# Antibody Fv against Kocuria single-stranded DNA-binding protein

The target, single-stranded DNA-binding protein from Kocuria: MHYLGGIVNFTPASFAGFLGSEPTVRHTNSGRTVTRLRVGVTSEYRDSAGEIRQRDTLWITCEAWGDFAERLGELSKGDPFVGIGEWRQSNWEDEQGKERSSRFVYLTGGGLNLAFGRSSAQDNTEADEEETDSPGSSTDDEQENPL

The starting Fv, numbered sequentially along each chain: VH: EVQLQESGPSLVKPSQTLSLTCSVTGDSLLILRESWIRKFPGNKLEYMGYISVLGNTYYHPSLKSRISITRDTSKNQYYLQLNSVTTEDTATYYCAREKRGYWGQGTSVTVSS VL: DIVLTQSPATLSVTPGDSVSLSCRASQSVSNQLHWYQQKSHESPRLLIKYATGLASGIPSRFSGSGSGTDFTLSINSVETEDFGMYFCQQFQGRSSTFGGGTKLEIK

Modelled complex:
Amino acid sequence: MHYLGGIVNFTPASFAGFLGSEPTVRHTNSGRTVTRLRVGVTSEYRDSAGEIRQRDTLWITCEAWGDFAERLGELSKGDPFVGIGEWRQSNWEDEQGKERSSRFVYLTGGGLNLAFGRSSAQDNTEADEEETDSPGSSTDDEQENPL
Amino acid sequence: EVQLQESGPSLVKPSQTLSLTCSVTGDSLLILRESWIRKFPGNKLEYMGYISVLGNTYYHPSLKSRISITRDTSKNQYYLQLNSVTTEDTATYYCAREKRGYWGQGTSVTVSS
Amino acid sequence: DIVLTQSPATLSVTPGDSVSLSCRASQSVSNQLHWYQQKSHESPRLLIKYATGLASGIPSRFSGSGSGTDFTLSINSVETEDFGMYFCQQFQGRSSTFGGGTKLEIK
């Protein structure tokens, strides 16, 4: 797909991170659904000594609209997320009359980052040994870490 | 439109394992998680747990020692296993996508000798 | 777990009356609360999503209000098809909890 050149200024966004909170879902007066996500992006690098280091977390506020927004409401805090969209800014006046603004990504796509998933074909998440004698393997054991 | 349908035995003996299947159609290609909920005689509802599309699970602490939720994504099926049942596990069992408000029709399970 | 307390437990009304059903949470659930209707031998039917949003196909006589800990489902001019059980559900976090229900019955 090709965007029409020369029409508008554009600041694209694409990112991978983790939800820092539960999605916030609301409905406008016209009945449209809007969902806000707060996504933490913490990148890593290897220093000159070979040690893995983390950069400070970039917190991205995202908004989505419509049925996509309703689907995103099914996500949970800590879920691995990939998003694509456009950087935008919202301006408003608070209850004390002070001017406020925030930057956010208007999402046009996104979902769970399957790079952090378990096998999707069968729930034999278990032991590495292909044994069926242990029913204790569960995917809820500390494999989901919030950022 | 999403449709969820539970299936499995309607009668299970005490101390055995209850096994139920949830089949999902319609909006199944975008399932992010699937939950199990049961309704006891007397209309009390209890959330049991979920499995996500990533395979991560959550189990309510009161059931954690007895419950297992699994899936087969190639069949769009989700499974509940509840071990060591007693008559207190007699209930109507639902699969659901509760944050979307979608519920299956439910399946009645009686635990008795 | 977050406890949801619904009141009254039973509400007897004549068709045409307007009613309000209460759901109170033991701690804030923001707007993460759904209202359902459940008739005998049927699955729950979503009425109100996220505290105030009317679900698709639901008549406009139903409305929801509230946020945080106190929530209300209102039915303007109850019709005979409205009798049955009504549940609230919170879904903040990884778990859901449910209210004990309000039975709406004909007087």

All structures and outcomes here are computed, and none has been confirmed by experiment.

## VH V53M and VL N31Y

Together, VH V53M and VL N31Y boost predicted affinity. In CDR-H2, Met53 keeps valine's hydrophobic contact with target Leu112. In CDR-L1, Tyr31 trades a hydrogen bond to the target's Val25 backbone for contact with Arg26, whose side chain suits an aromatic partner.

As the Fv repositions, VL Gln32 picks up the Val25 bond and touches Thr24, and VH Tyr50 meets Ser76. VH Arg100 loses a salt bridge to Asp67 but escapes the like charge of Arg71. Both mutations carry forward in the current lead.

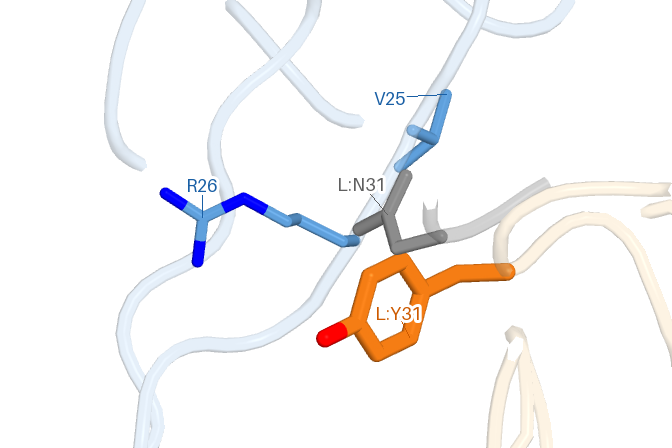
VL N31Y beside Val25 and Arg26, with the old side chain gray, the new one orange and target residues blue. In every panel, a dashed line is a polar contact in that particular model; only those that persist from model to model count as bonds in the text.

## VH S52G and VL R94E

The VH S52G, VL R94E variant is predicted to bind about as favorably as the current lead. CDR-H2 Ser52 only grazes target Ser76 and Asp79, and glycine makes no lasting contact. In CDR-L3, Arg94 lies against target Glu22 and Lys77, whereas Glu94 forms a salt bridge with Lys77. The new charge pair brings no net gain, and neither mutation is kept.

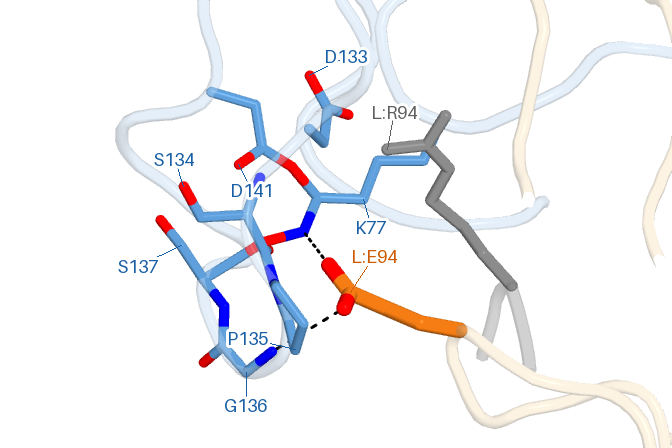
VL R94E near target Lys77, with the old binder overlaid on the new pose.

## VL Y50K and VL G53S

The CDR-L2 mutations VL Y50K and G53S greatly weaken predicted binding. Tyr50 normally rests on Val25 and His27 of a target strand, while Gly53 skims His27. The variant cannot be placed reliably, so its contacts are unknown. Replacing a broad ring with a flexible charge plausibly hurts, though serine may contribute. The current lead stands.

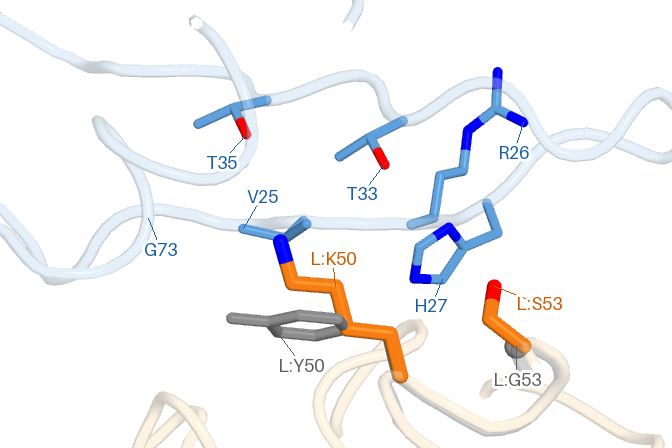
VL Y50K and G53S near target Val25 and His27, overlaid on the earlier design's pose.

## VH M53V and VH K99N

The VH M53V and K99N mutations severely compromise predicted affinity and are dropped. The first restores the shorter side chain beside target Leu112. The second removes a CDR-H3 lysine that bridges to target Glu22 and hydrogen-bonds to the Gly73 backbone. No dependable complex emerges, but asparagine's lack of charge and reach is a likely factor.

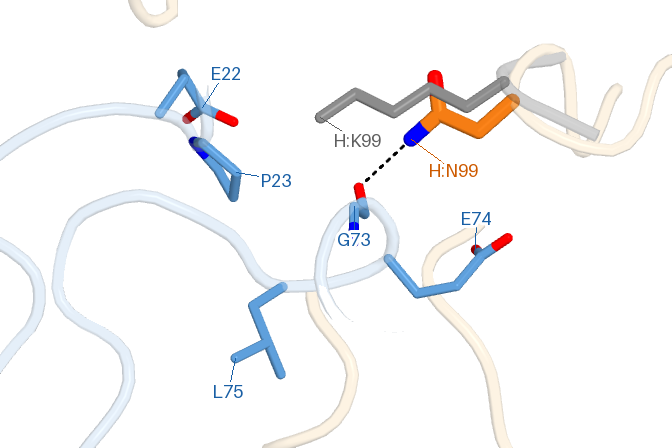
VH K99N near target Glu22, Gly73 and Glu74.

## VH R100K and VL Y31N

The VH R100K, VL Y31N variant is modelled to bind far less favorably than the current lead, which is retained. CDR-H3 Arg100 lies along Glu74 on a target helix and forms a salt bridge with it. Lysine keeps the charge but lacks the flat guanidinium group, while Asn31 gives up the ring against target Arg26. With the docking uncertain, either loss could be responsible.

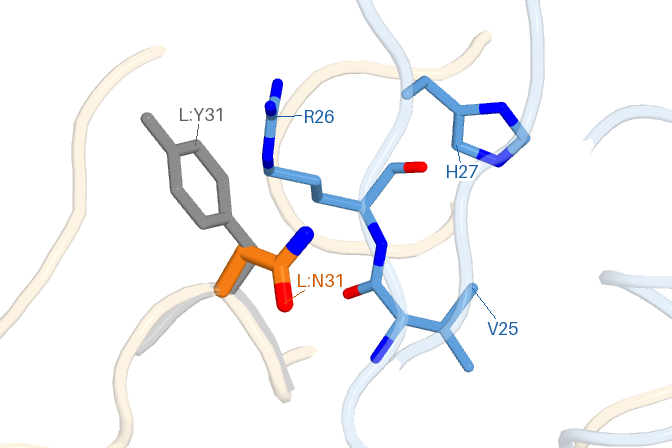
VL Y31N near target Arg26, overlaid on the earlier design's pose.

## VH L32K and VL Q32W

VH L32K in CDR-H1 and VL Q32W in CDR-L1 sharply weaken predicted binding and are discarded. Lysine might seem a good replacement for a leucine touching target Glu74, yet no credible arrangement results. VL Gln32 fits against target Thr24 and Val25 and hydrogen-bonds to the latter's backbone, a role tryptophan may be too bulky to fill.

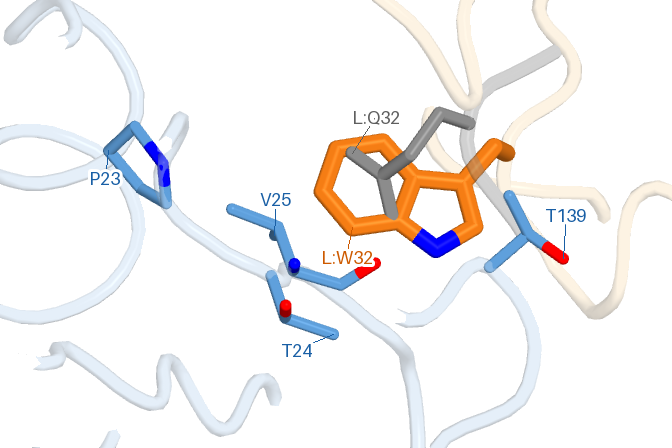
VL Q32W near target Pro23, Thr24 and Val25.

## VH K99Q and VL R94Q

VH K99Q with VL R94Q compromises predicted affinity, so the current lead stays. Gln94 preserves contact with target Glu22 and Lys77. Gln99 loses both the Glu22 salt bridge and the Gly73 backbone bond, merely brushing Gly73 and Glu74 in an altered pose. This suggests that VH position 99 needs its positive charge.

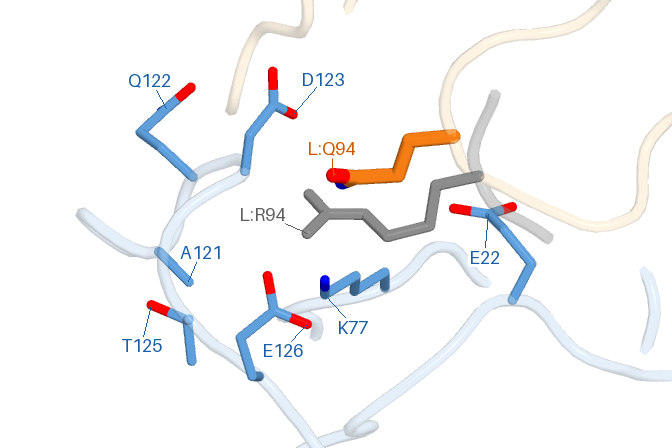
VL R94Q near target Glu22 and Lys77.

## VH L54S and VL Y31D

The VH L54S, VL Y31D variant is expected to bind much less favorably than the current lead and is set aside. Serine removes CDR-H2 leucine's hydrophobic contact with target Pro80 and Leu112. Aspartate could in principle pair with target Arg26, but it sacrifices the aromatic surface. The placement is too uncertain to separate these effects.

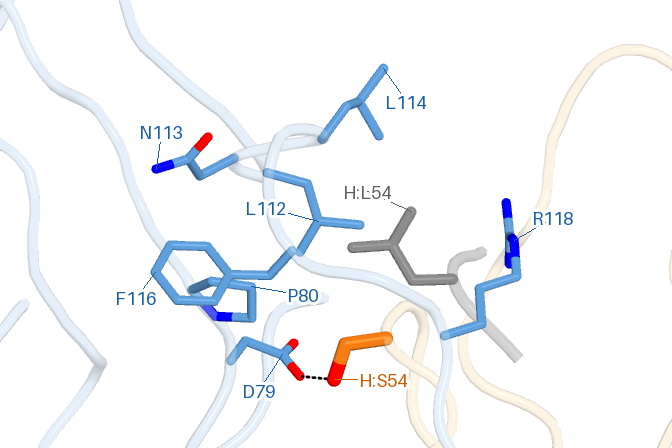
VH L54S near target Asp79, Pro80 and Leu112.

## VH Y59W and VH R100Y

VH Y59W in CDR-H2 and R100Y in CDR-H3 greatly weaken predicted binding, leaving no trustworthy pose. Tyr59 has no persistent target contact to lose, whereas tyrosine at 100 cannot reproduce the salt bridge to target Glu74. The arginine is therefore the likelier loss. Neither mutation is kept.

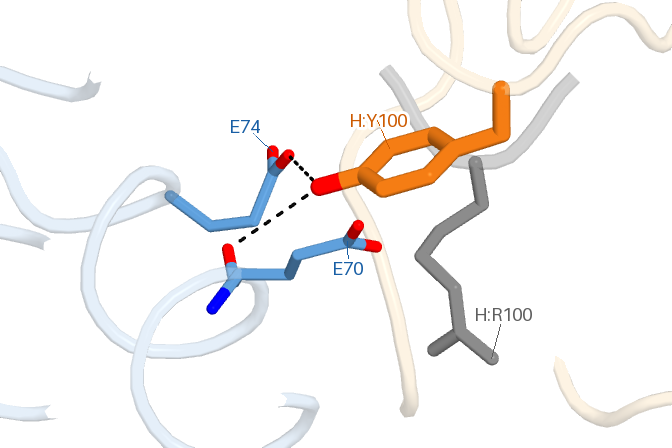
VH R100Y near target Glu70 and Glu74.

## VH S52A, VH L54S and VL R94Y

Combined, VH S52A, VH L54S and VL R94Y boost predicted affinity. Ala52, like serine, only grazes target Ser76 and Asp79. Ser54 exchanges the Pro80 and Leu112 contacts for a hydrogen bond to Asp79, a natural partner for a hydroxyl. Tyr94 leaves Glu22 but stays against Lys77, no longer setting a positive charge beside it.

The Fv resettles, with VH Met53 moving from Leu112 to Leu75 and VL Gln32 losing its close fit against Val25. All three mutations enter the current lead. Serine's tolerance here casts suspicion on VL Y31D in the earlier pairing, although the accompanying mutations differ.

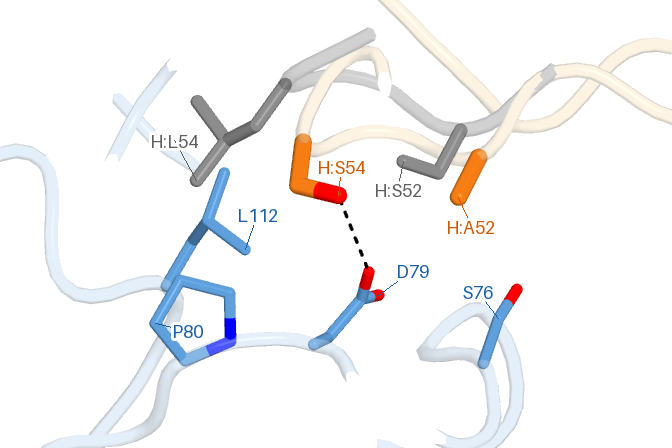
VH L54S and S52A near target Ser76, Asp79, Pro80 and Leu112, with the old binder overlaid on the new pose.

## VH R33V and VH N56L

The VH R33V, N56L variant is predicted to bind far less favorably than the current lead and is dropped. CDR-H1 Arg33 supplies a salt bridge to target Glu22 and a hydrogen bond to Ser76, neither possible for valine's side chain. CDR-H2 Asn56 has only marginal contact with target Gly78, Asp79 and Arg118. The variant finds no convincing placement.

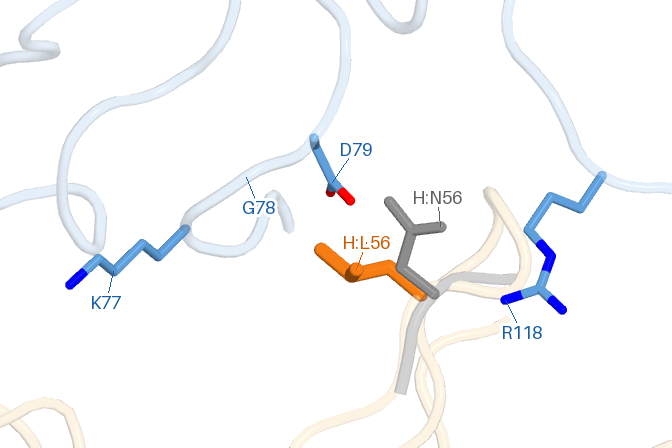
VH N56L near target Gly78, Asp79 and Arg118, overlaid on the earlier design's pose.

## VH L32G and VH N56L

VH L32G with N56L leaves predicted binding about as it is. Neither leucine nor glycine at VH 32 makes sustained contact with the target. As the Fv adjusts, Leu56 settles against target Gly78 and VH Ser54 against Asp79. The current lead is unchanged, but leucine's tolerance at 56 points to R33V as the damaging mutation in the previous trial.

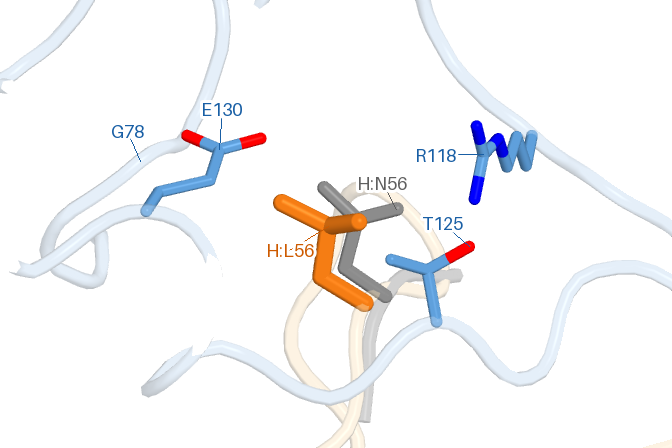
VH N56L near target Gly78 and Arg118, with the old binder overlaid on the new pose.

## VL Y31L and VL T52I

The VL Y31L and T52I mutations compromise predicted affinity and are not kept. Leu31 still meets target Arg26, and CDR-L2 Ile52 skims His27 as threonine does. The Fv moves, but these contacts do not explain the decline. One possibility is that Arg26 prefers an aromatic ring to an aliphatic group.

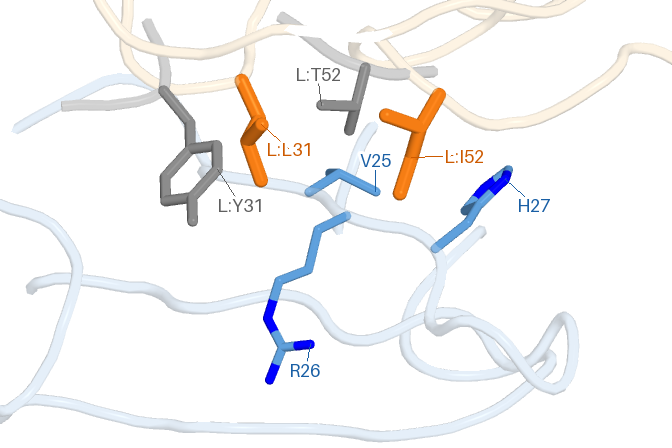
VL Y31L and T52I near target Arg26 and His27.

## VL G53A and VL Q92L

The VL G53A, Q92L variant is predicted to bind more favorably than the current lead and replaces it. Alanine's methyl group turns a glancing approach to target His27 into direct contact. In CDR-L3, Leu92 lightly touches target Glu22 and Thr24, where glutamine has no regular partner. Both add nonpolar surface, and either may account for the gain.

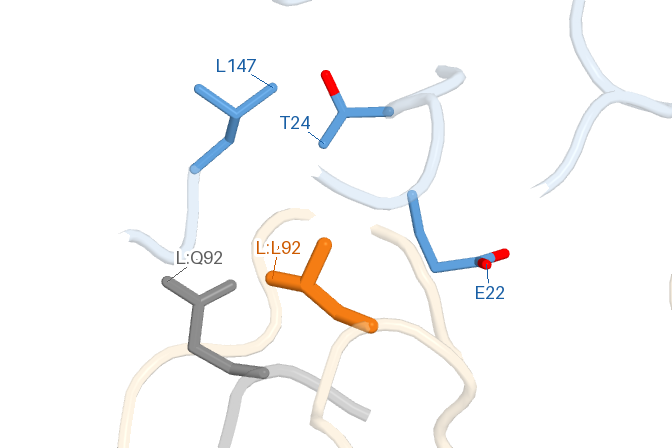
VL Q92L near target Glu22 and Thr24.

## The resulting design

The best design overall: VH: EVQLQESGPSLVKPSQTLSLTCSVTGDSLLILRESWIRKFPGNKLEYMGYIAMSGNTYYHPSLKSRISITRDTSKNQYYLQLNSVTTEDTATYYCAREKRGYWGQGTSVTVSS VL: DIVLTQSPATLSVTPGDSVSLSCRASQSVSYQLHWYQQKSHESPRLLIKYATALASGIPSRFSGSGSGTDFTLSINSVETEDFGMYFCQQFLGYSSTFGGGTKLEIK

It carries VH S52A, V53M and L54S with VL N31Y, G53A, Q92L and R94Y. Its predicted binding is far better than the starting design's, with moderate confidence in the modelled interface.

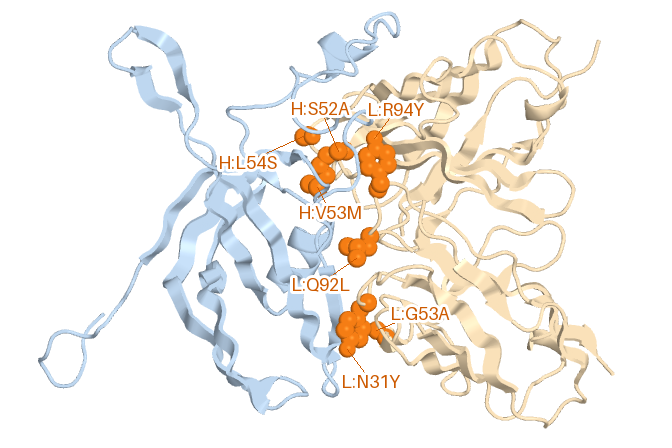
The whole final complex, with the target pale blue, the binder pale orange and side chains that differ from the start as orange spheres.

## What the target wants from a binder

The predictions favor long, positive VH side chains facing the target's glutamates: Arg33 and Lys99 for Glu22, and Arg100 for Glu74. Arg33 also hydrogen-bonds to target Ser76, and Lys99 to the Gly73 and Leu75 backbone. Nearby, they favor hydrophobic VH Met53 against Glu74 and Leu75, VH Tyr50 against Ser76, and a small hydroxyl at VH 54 for Asp79.

Along the target's Thr24 to His27 strand, they favor aromatic VL Tyr31 and Tyr50, a backbone hydrogen bond from VL Gln32, and a small nonpolar residue at VL 53. VL 94 and VH 56 appear more permissive.

Since mutations are only tested in combination, individual roles remain inferences. The predictions argue against replacing the three basic VH residues, even arginine with lysine at 100, removing either VL ring, or adding bulk at VL 32.